# Mutating a minibinder against UPF0235 protein DWI50_01555

The target is the bacterial UPF0235 protein DWI50_01555, and the binder has 82 residues.

Target sequence: MGRKPSARTGHRPPDQSLGCELAVFAVPRSSRTEVAGMHGDALRVRLAAPPVEGAANDALRRFVADQLGIPISDVVVISGATGRRKRLSVSGMDHVSAMSRLLPETDA

Starting design: GEEEIEKEVREYAKEAMIIFRREGASPKKREIIAPYLMYQFVGSENGKLTPDELTEKEMKQFERLLKLFLKLLDKFDEELSQ

The predicted pose of the binder on its target:
Amino acid sequence: MGRKPSARTGHRPPDQSLGCELAVFAVPRSSRTEVAGMHGDALRVRLAAPPVEGAANDALRRFVADQLGIPISDVVVISGATGRRKRLSVSGMDHVSAMSRLLPETDA
Amino acid sequence: GEEEIEKEVREYAKEAMIIFRREGASPKKREIIAPYLMYQFVGSENGKLTPDELTEKEMKQFERLLKLFLKLLDKFDEELSQ
């Protein structure tokens, strides 16, 4: 009898097939869209978009999807749609890969 | 228990280092990312992602596990370099 819930367990490392969640601090009205390091406990993302709810969220989703090489439909704003601090759900990519691709390399 | 959690952290650190090396993440980038990986580990038990969402007890557990995780990342980096 195979019983394998797909849900995450509290004691298992994240599975790449489950995806991850990202905390993001969005900074609209920037000259370019880029990750600008961390803002406290969140990934700081500058957005070349007006601070209009739909435009900023759309720019953020598109940017993250492009950086990760995944469809935009796999990036969903799950909280903070009207605020600067947002949570994103990323499907089909583990947290380590996502963070590694999103954070720019700094000089050694 | 705590022993089981530390075993899971060890397994995660090994998996994470394999991925970090595949992605070409520098040691500095790994140190910046590590707290966020450990928040997910602790937060998945309670659905939390950030320090503001952790209780004082959870924060102490997070800090202990993060120190262990960072030590293990260094260990596995060395082993994978062989």

The binder rests on the target mainly through two helices. Its Ile19, Phe20, Ile33 and Leu37 cover a target helix around Val96 and Met99, while its Glu23 and Lys29 form salt bridges with target Arg101 and Glu105. Other contacts reach the target's loops around His11 and Asp41.

Every structure and outcome here is a computational prediction, not a measurement. Each variant is made from and compared with the baseline, the best design so far. Mutations are always in the binder, and the residues they touch are the target's.

## Glu3Lys, Ile19Thr, Thr50Ser

Q: Glu3 has no steady contact, Ile19 packs against target Val96 and Ser97, and Thr50 grazes Asp41 and Arg85. What do these mutations do?

A: Predicted binding is essentially unchanged. Lys3 and Ser50 make no steady contact. Thr19, branched like isoleucine, keeps the same partners, which may explain the tolerance.

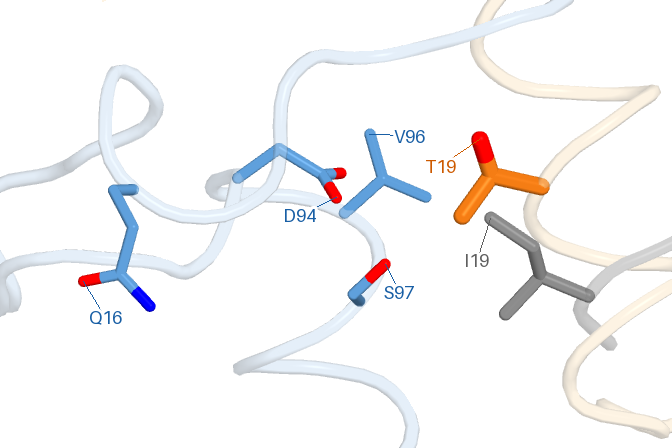
Ile19Thr beside target Val96 and Ser97, with the old side chain gray, the new one orange and target residues blue. Only one of the repeated predictions is pictured each time, with dashes for its possible hydrogen bonds; some don't hold up in repeat predictions, and the text doesn't count them.

## Ile19Thr, Ala25Val, Thr50Ser

Q: Ala25, in a loop, brushes target Ser100 and Glu105. What if valine replaces it, alongside the same mutations at 19 and 50?

A: Predicted affinity decreases. Val25 packs against Ser100, but binder Tyr12 loses target Pro13. Valine is the suspect, since the other two mutations were just tolerated.

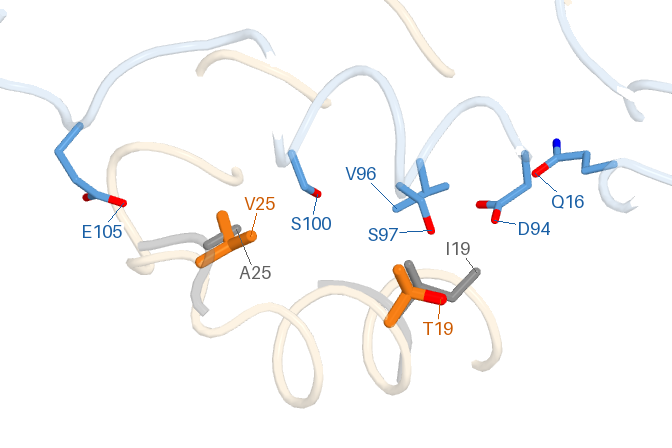
Ile19Thr and Ala25Val near target Val96, Ser97, Ser100 and Glu105.

## Ile5Thr, Glu8His, Ser44Asn

Q: Ile5 and Glu8 lie against target His11, Glu8 also hydrogen-bonds to the Arg12 backbone, and Ser44 has no steady partner. How does this set fare?

A: It is predicted to be neutral. Thr5 hydrogen-bonds to the His11 backbone, His8 bonds to Arg12, and Asn44 grazes His11. These gains may be offset by lost packing on target His95, Arg87 and Asp41.

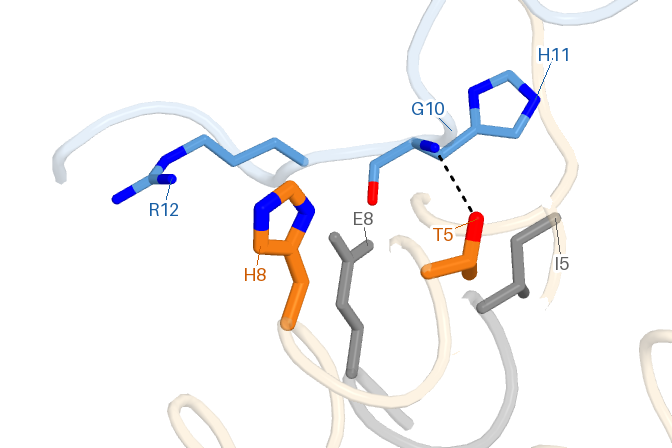
Glu8His and Ile5Thr with target Gly10, His11 and Arg12.

## Ala25Val, Thr50Ser

Q: Ala25 only skims target Ser100 and Glu105, and Thr50 skims Asp41 and Arg85. What happens when Ile19 is left alone?

A: The pair is predicted to be deleterious. Val25 again packs against Ser100, and Ser50 has no steady contact. The contacts offer no clear cause, though a branched residue may strain this loop.

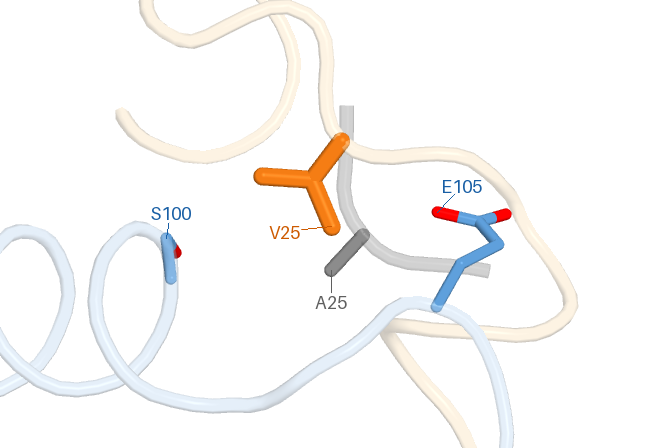
Ala25Val beside target Ser100 and Glu105.

## Tyr36Lys, Leu49Asp

Q: Tyr36 sits against target Met38, Asp41, His95 and Met99, and Leu49 against Arg87. Can charged residues take their places?

A: The result is a large predicted loss, with no reliable binding pose. Although each new charge could complement a target neighbor, burying it may cost more than pairing returns. Either mutation could be responsible.

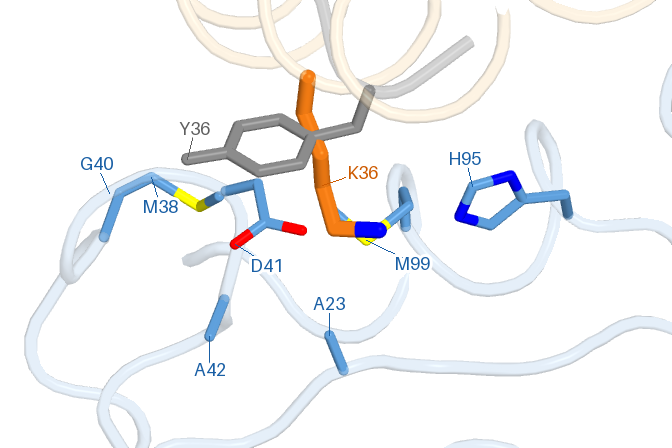
Tyr36Lys among target Met38, Asp41, His95 and Met99.

## Arg22Phe, Lys29Tyr, Glu45Leu

Q: Arg22 hydrogen-bonds to target Ser97, and Glu45 grazes Gly10. Lys29 bonds to the Ser100 and Leu103 backbones and pairs with Glu105. What follows from removing these charges?

A: Predicted binding is sharply reduced, and the complex cannot be modelled with confidence. Losing Lys29 is a plausible cause, since tyrosine cannot reproduce its charged network, but the mutations are not separated.

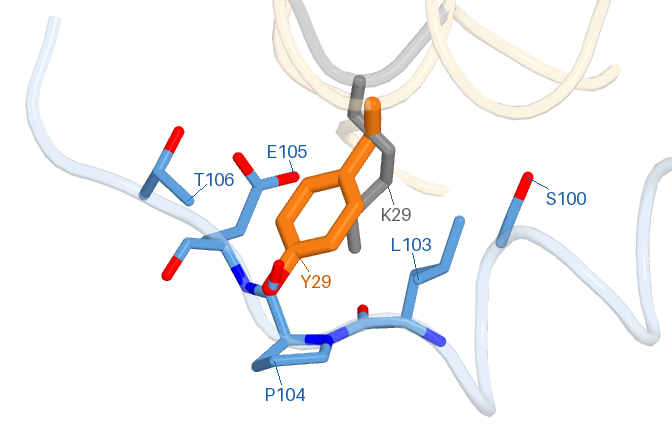
Lys29Tyr, overlaid on the earlier design's pose, near target Ser100, Leu103 and Glu105.

## Tyr12Trp, Ile19Glu

Q: Tyr12 packs against target Pro13 and Val96, and Ile19 against Val96 and Ser97. How do a larger ring and an acid fare?

A: They are predicted to be very damaging, leaving no dependable pose. Glutamate may put a charge against nonpolar Val96, where neutral threonine was accepted, or tryptophan may be too large.

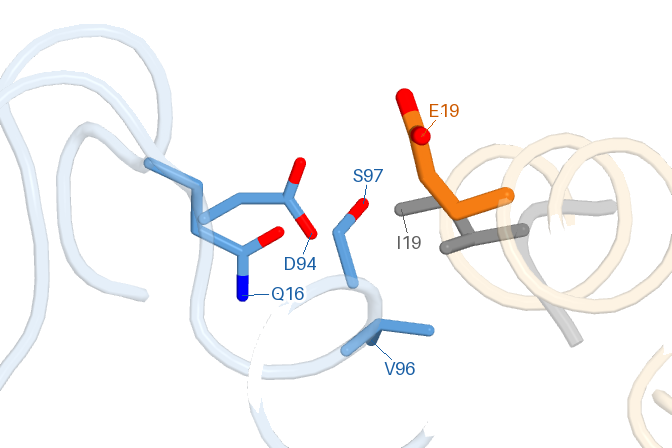
Ile19Glu near target Asp94, Val96 and Ser97.

## Tyr12Lys, Ile33Ala, Phe41Tyr

Q: Tyr12 and Phe41 both touch target Pro13, Tyr12 also meets Val96, and Ile33 lies on Met99 and Leu103. What is the effect?

A: Predicted affinity falls. The binder shifts, Lys12 has no steady contact, Ala33 keeps only Met99, and Tyr41 just reaches Val96. Thinner hydrophobic packing is the likely reason.

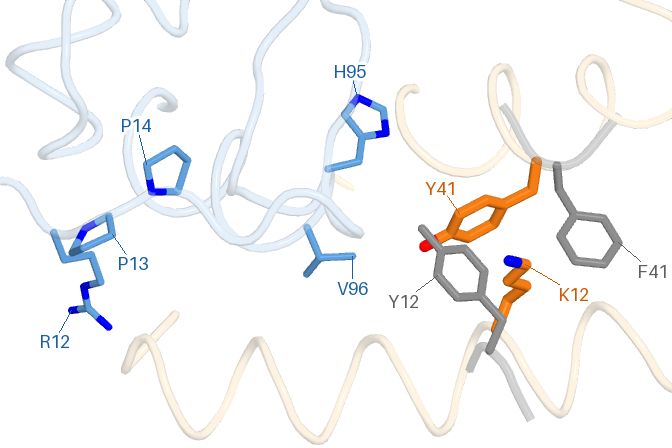
Tyr12Lys and Phe41Tyr near target Pro13 and Val96.

## Glu8Arg, Lys28Ser, Tyr36Thr

Q: Glu8 engages target His11 and Arg12, Lys28 grazes Thr106, and Tyr36 contacts Met38, Asp41, His95 and Met99. What does this combination do?

A: Predicted affinity increases greatly, and this variant becomes the baseline. Arg8 has no steady partner, and Ser28 still grazes Thr106. Thr36 gives up His95 but hydrogen-bonds to the Asp41 backbone. The binder shifts, bringing its Ala16 onto target Val96 and its Thr50 onto Arg87. A smaller residue at 36 may let it settle better, though this variant cannot assign credit.

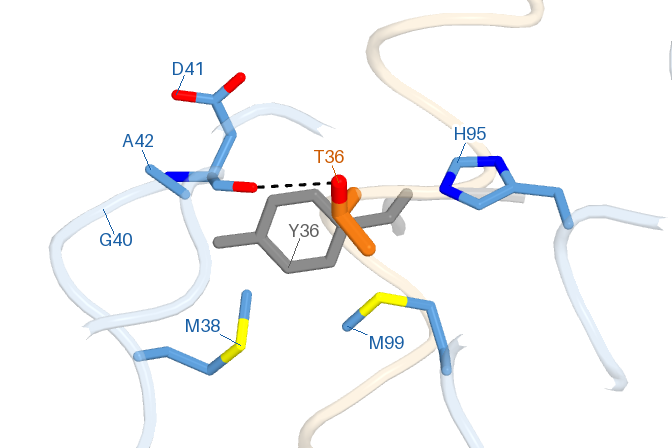
Tyr36Thr among target Met38, Asp41, His95 and Met99.

## Arg8Glu, Thr36Tyr

Q: Arg8 is free of steady contacts, while Thr36 touches target Met38, Asp41 and Met99. What if both revert?

A: Predicted binding is much reduced. Glu8 regains His11 and Tyr36 hydrogen-bonds to His95 and the Ala23 backbone, but the binder moves and its Ser26 loses a backbone bond to target Glu105. Ser28 alone evidently cannot sustain the gain.

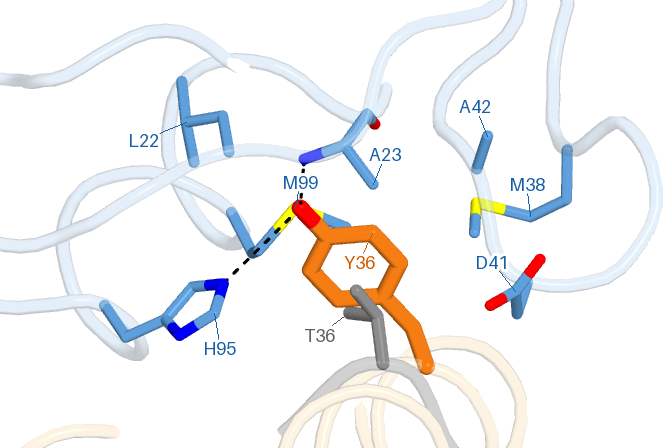
Thr36Tyr near target Ala23, Asp41, His95 and Met99.

## Ser28Lys, Thr36Tyr

Q: Ser28 brushes target Thr106, and Thr36 bonds to the Asp41 backbone. What if these two revert instead?

A: A large predicted loss follows. Lys28 grazes Asp107, Tyr36 bonds to the Ala23 backbone, and binder Ile32 loses target Met38. Arg8 alone is also insufficient, which points to Thr36 as the main source of the gain.

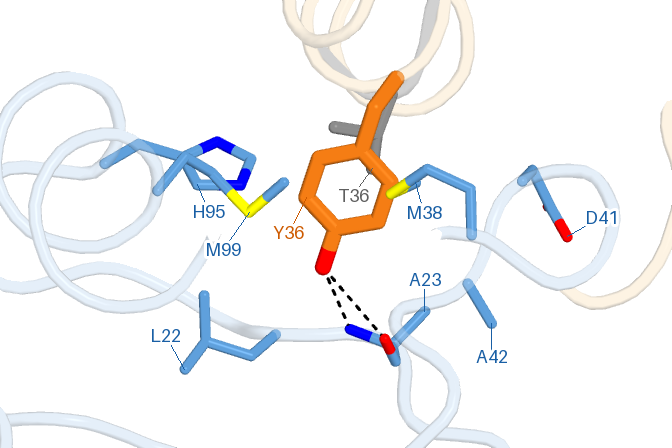
Thr36Tyr with target Ala23, Met38 and Asp41.

## Ala25Val, Ser28Lys, Thr36Tyr

Q: Ala25 lies lightly against target Ser100 and Glu105. What happens when valine there joins the same two reversions?

A: The set is predicted to be strongly deleterious. Val25 packs against Ser100, Lys28 remains peripheral, and Tyr36 makes no hydrogen bond. Binder Ile32 again loses target Met38, suggesting that the ring disturbs neighboring packing.

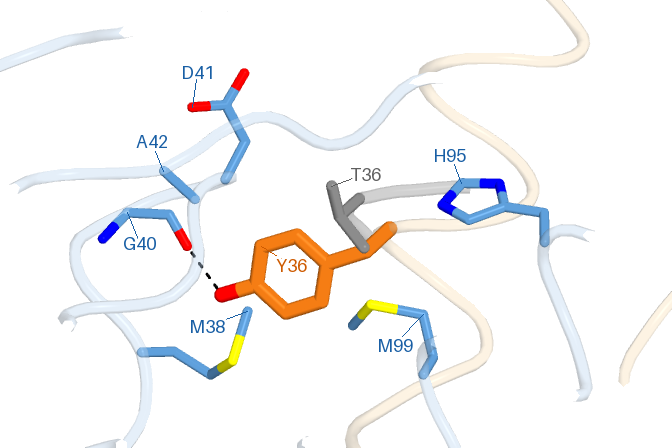
Thr36Tyr beside target Met38, Asp41 and Met99.

## Arg8Glu, Pro51Lys

Q: Arg8 has no steady partner, and Pro51 grazes target Glu21 and Arg87. How does this pair perform?

A: Predicted binding is improved, and both mutations enter the baseline. Glu8 packs against Pro13, and the Lys51 backbone hydrogen-bonds to Asp41. As the pose shifts, binder Tyr39 bonds to target Asp41 and binder Gly47 to Arg87, while Thr36 loses its bond. Unlike proline, lysine has a backbone NH to donate, which may help, although neither mutation is tested alone.

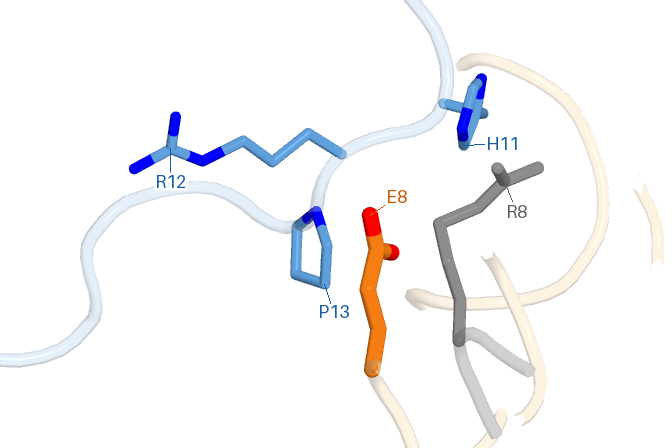
Arg8Glu with target His11, Arg12 and Pro13.

## Thr36Tyr, Glu45Leu

Q: Thr36 now only skims target Met38, Asp41, His95 and Met99, and Glu45 has no steady contact. What do tyrosine and leucine bring?

A: Predicted affinity decreases steeply. Tyr36 packs against those residues and bonds to the Ala23 backbone, while Leu45 grazes His11. The binder shifts, losing contacts with target Leu103, Arg87 and Glu21, so local packing seems to come at a wider cost.

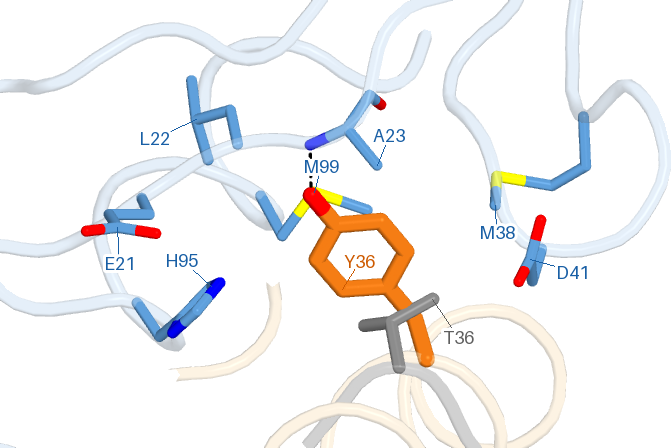
Thr36Tyr near target Ala23, Met38, His95 and Met99.

## Ile19Thr, Thr36Tyr

Q: Ile19 rests on target Val96 and Ser97, and Thr36 sits loosely by Met38. What if both change?

A: The pair is predicted to be highly damaging, and no trustworthy pose emerges. Thr19 was tolerated in the starting design, so tyrosine is the likelier cause.

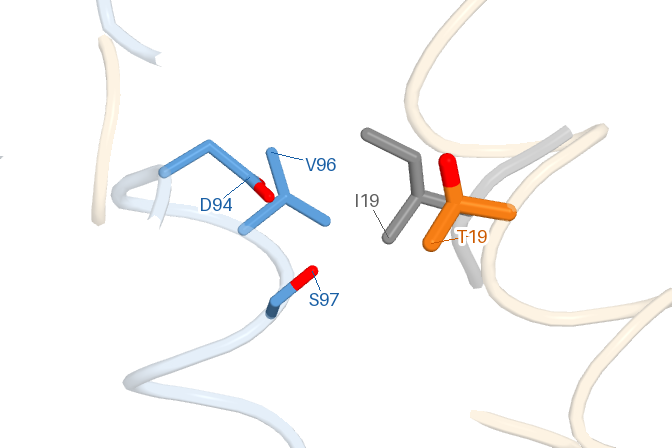
Ile19Thr, overlaid on the earlier design's pose, with target Asp94, Val96 and Ser97.

## Thr36Tyr, Thr50Ser

Q: Thr50 now packs against target Asp41, which Thr36 only brushes. What is the result of mutating both?

A: Predicted binding drops heavily, and the binder's placement becomes uncertain. The ring may crowd the site while serine removes a packing methyl group.

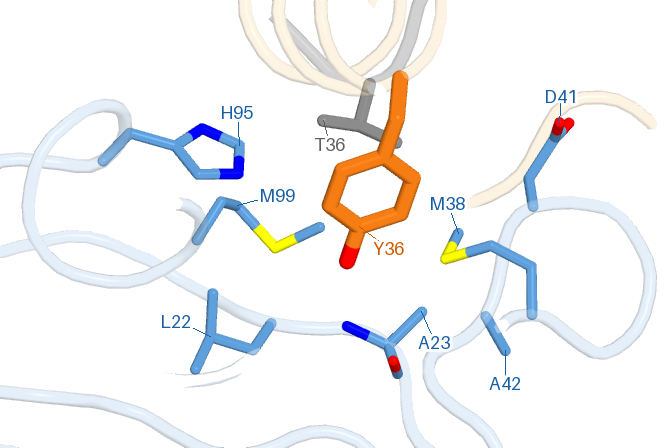
Thr36Tyr, overlaid on the earlier design's pose, near target Met38, Asp41 and Met99.

## Ile19Thr, Ala25Val, Thr36Tyr

Q: Ile19 covers target Val96, Ala25 grazes Ser100, and Thr36 grazes Met99. How does this trio fare?

A: It brings a large predicted loss, without a credible pose. Val25 and Tyr36 have both accompanied earlier losses, and either may contribute.

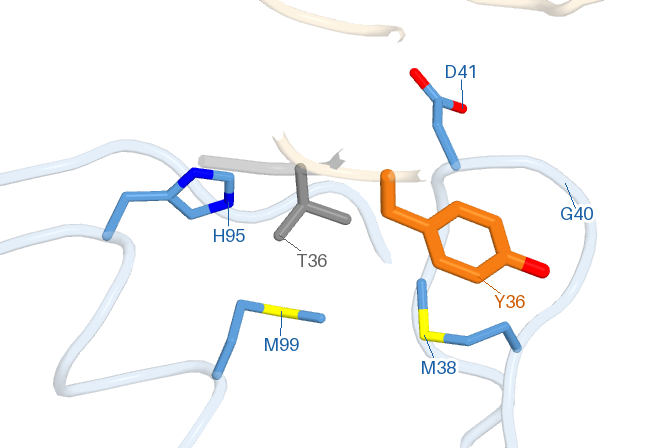
Thr36Tyr by target Met38, Asp41, His95 and Met99.

## Ile19Thr, Thr36Tyr, Glu45Leu

Q: Ile19 meets target Val96 and Ser97, Thr36 makes light contact, and Glu45 has no steady partner. What does changing all three do?

A: Predicted affinity is far lower. No reliable pose is available to explain it, but the result resembles the previous ones with Thr36Tyr.

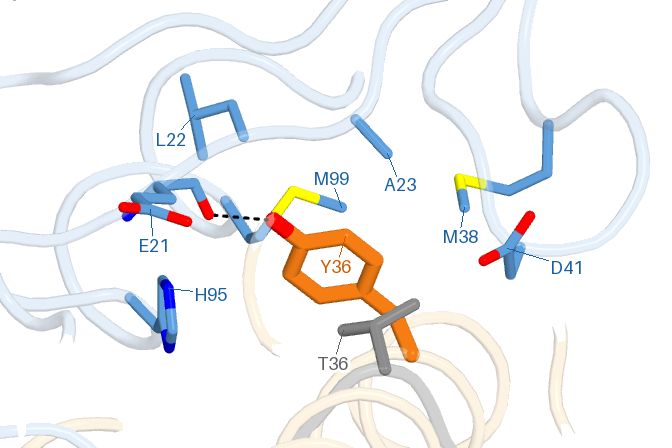
Thr36Tyr near target Ala23, Met38 and Asp41.

## Thr36Tyr, Gly43Leu

Q: Thr36 skims the target around Met38 and Asp41, and the loop residue Gly43 has no steady contact. What happens when both grow?

A: The pair is predicted to be roughly neutral, so the baseline stays. Leu43 grazes Asp41, and Tyr36 packs broadly, bonding to His95 and the Ala23 backbone. The binder shifts, and its Gln40 gains a bond to the Asp41 backbone while its Tyr39 and Gly47 lose their bonds. Leu43 may favor a pose that accommodates the ring, so tyrosine's cost appears to depend on context.

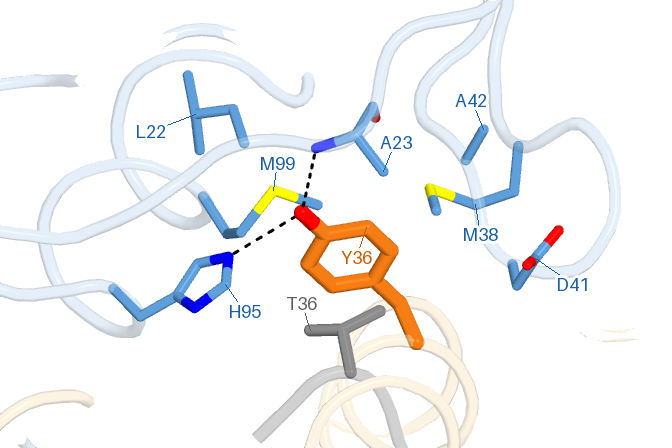
Thr36Tyr with target Ala23, Ala42, His95 and Met99.

## What this target wants

The best design carries Lys28Ser, Tyr36Thr and Pro51Lys, with Glu8 restored. Its predicted binding is much improved over the start, and its interface is modelled with confidence.

Final design: GEEEIEKEVREYAKEAMIIFRREGASPSKREIIAPTLMYQFVGSENGKLTKDELTEKEMKQFERLLKLFLKLLDKFDEELSQ

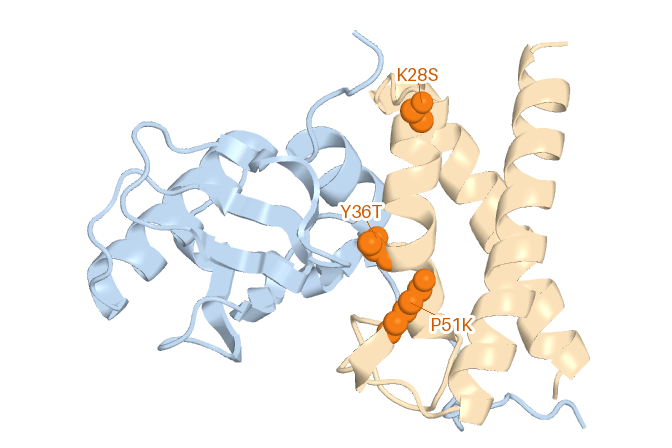
The final complex, with the target pale blue, the binder pale orange and side chains that differ from the start as orange spheres.

The predictions favor a hydrophobic center, with binder Ile19, Phe20, Ile32, Ile33 and Leu37 covering target Val96, Met99, Leu103 and Met38. Around it, they favor keeping the polar anchors: binder Arg22 to target Ser97, Glu23 to Arg101, and Ser26 and Lys29 to Glu105. Many of these positions were never varied, so their support comes from the modelled contacts.

Small, uncharged threonine is preferred at binder position 36, even though tyrosine touches more of the target. Nearby, the preferred design holds target Asp41 with Tyr39, Thr50 and the Lys51 backbone, and target Arg87 with the Gly47 backbone, Leu49 and a salt bridge from Glu53.

The predictions disfavor valine at binder position 25 and tyrosine at 36, the latter matching the threonine baseline only alongside Leu43. Less certainly, because these mutations came in groups, they argue against charges at 19, 36 or 49, replacing Tyr12 or Lys29, and shrinking Ile33.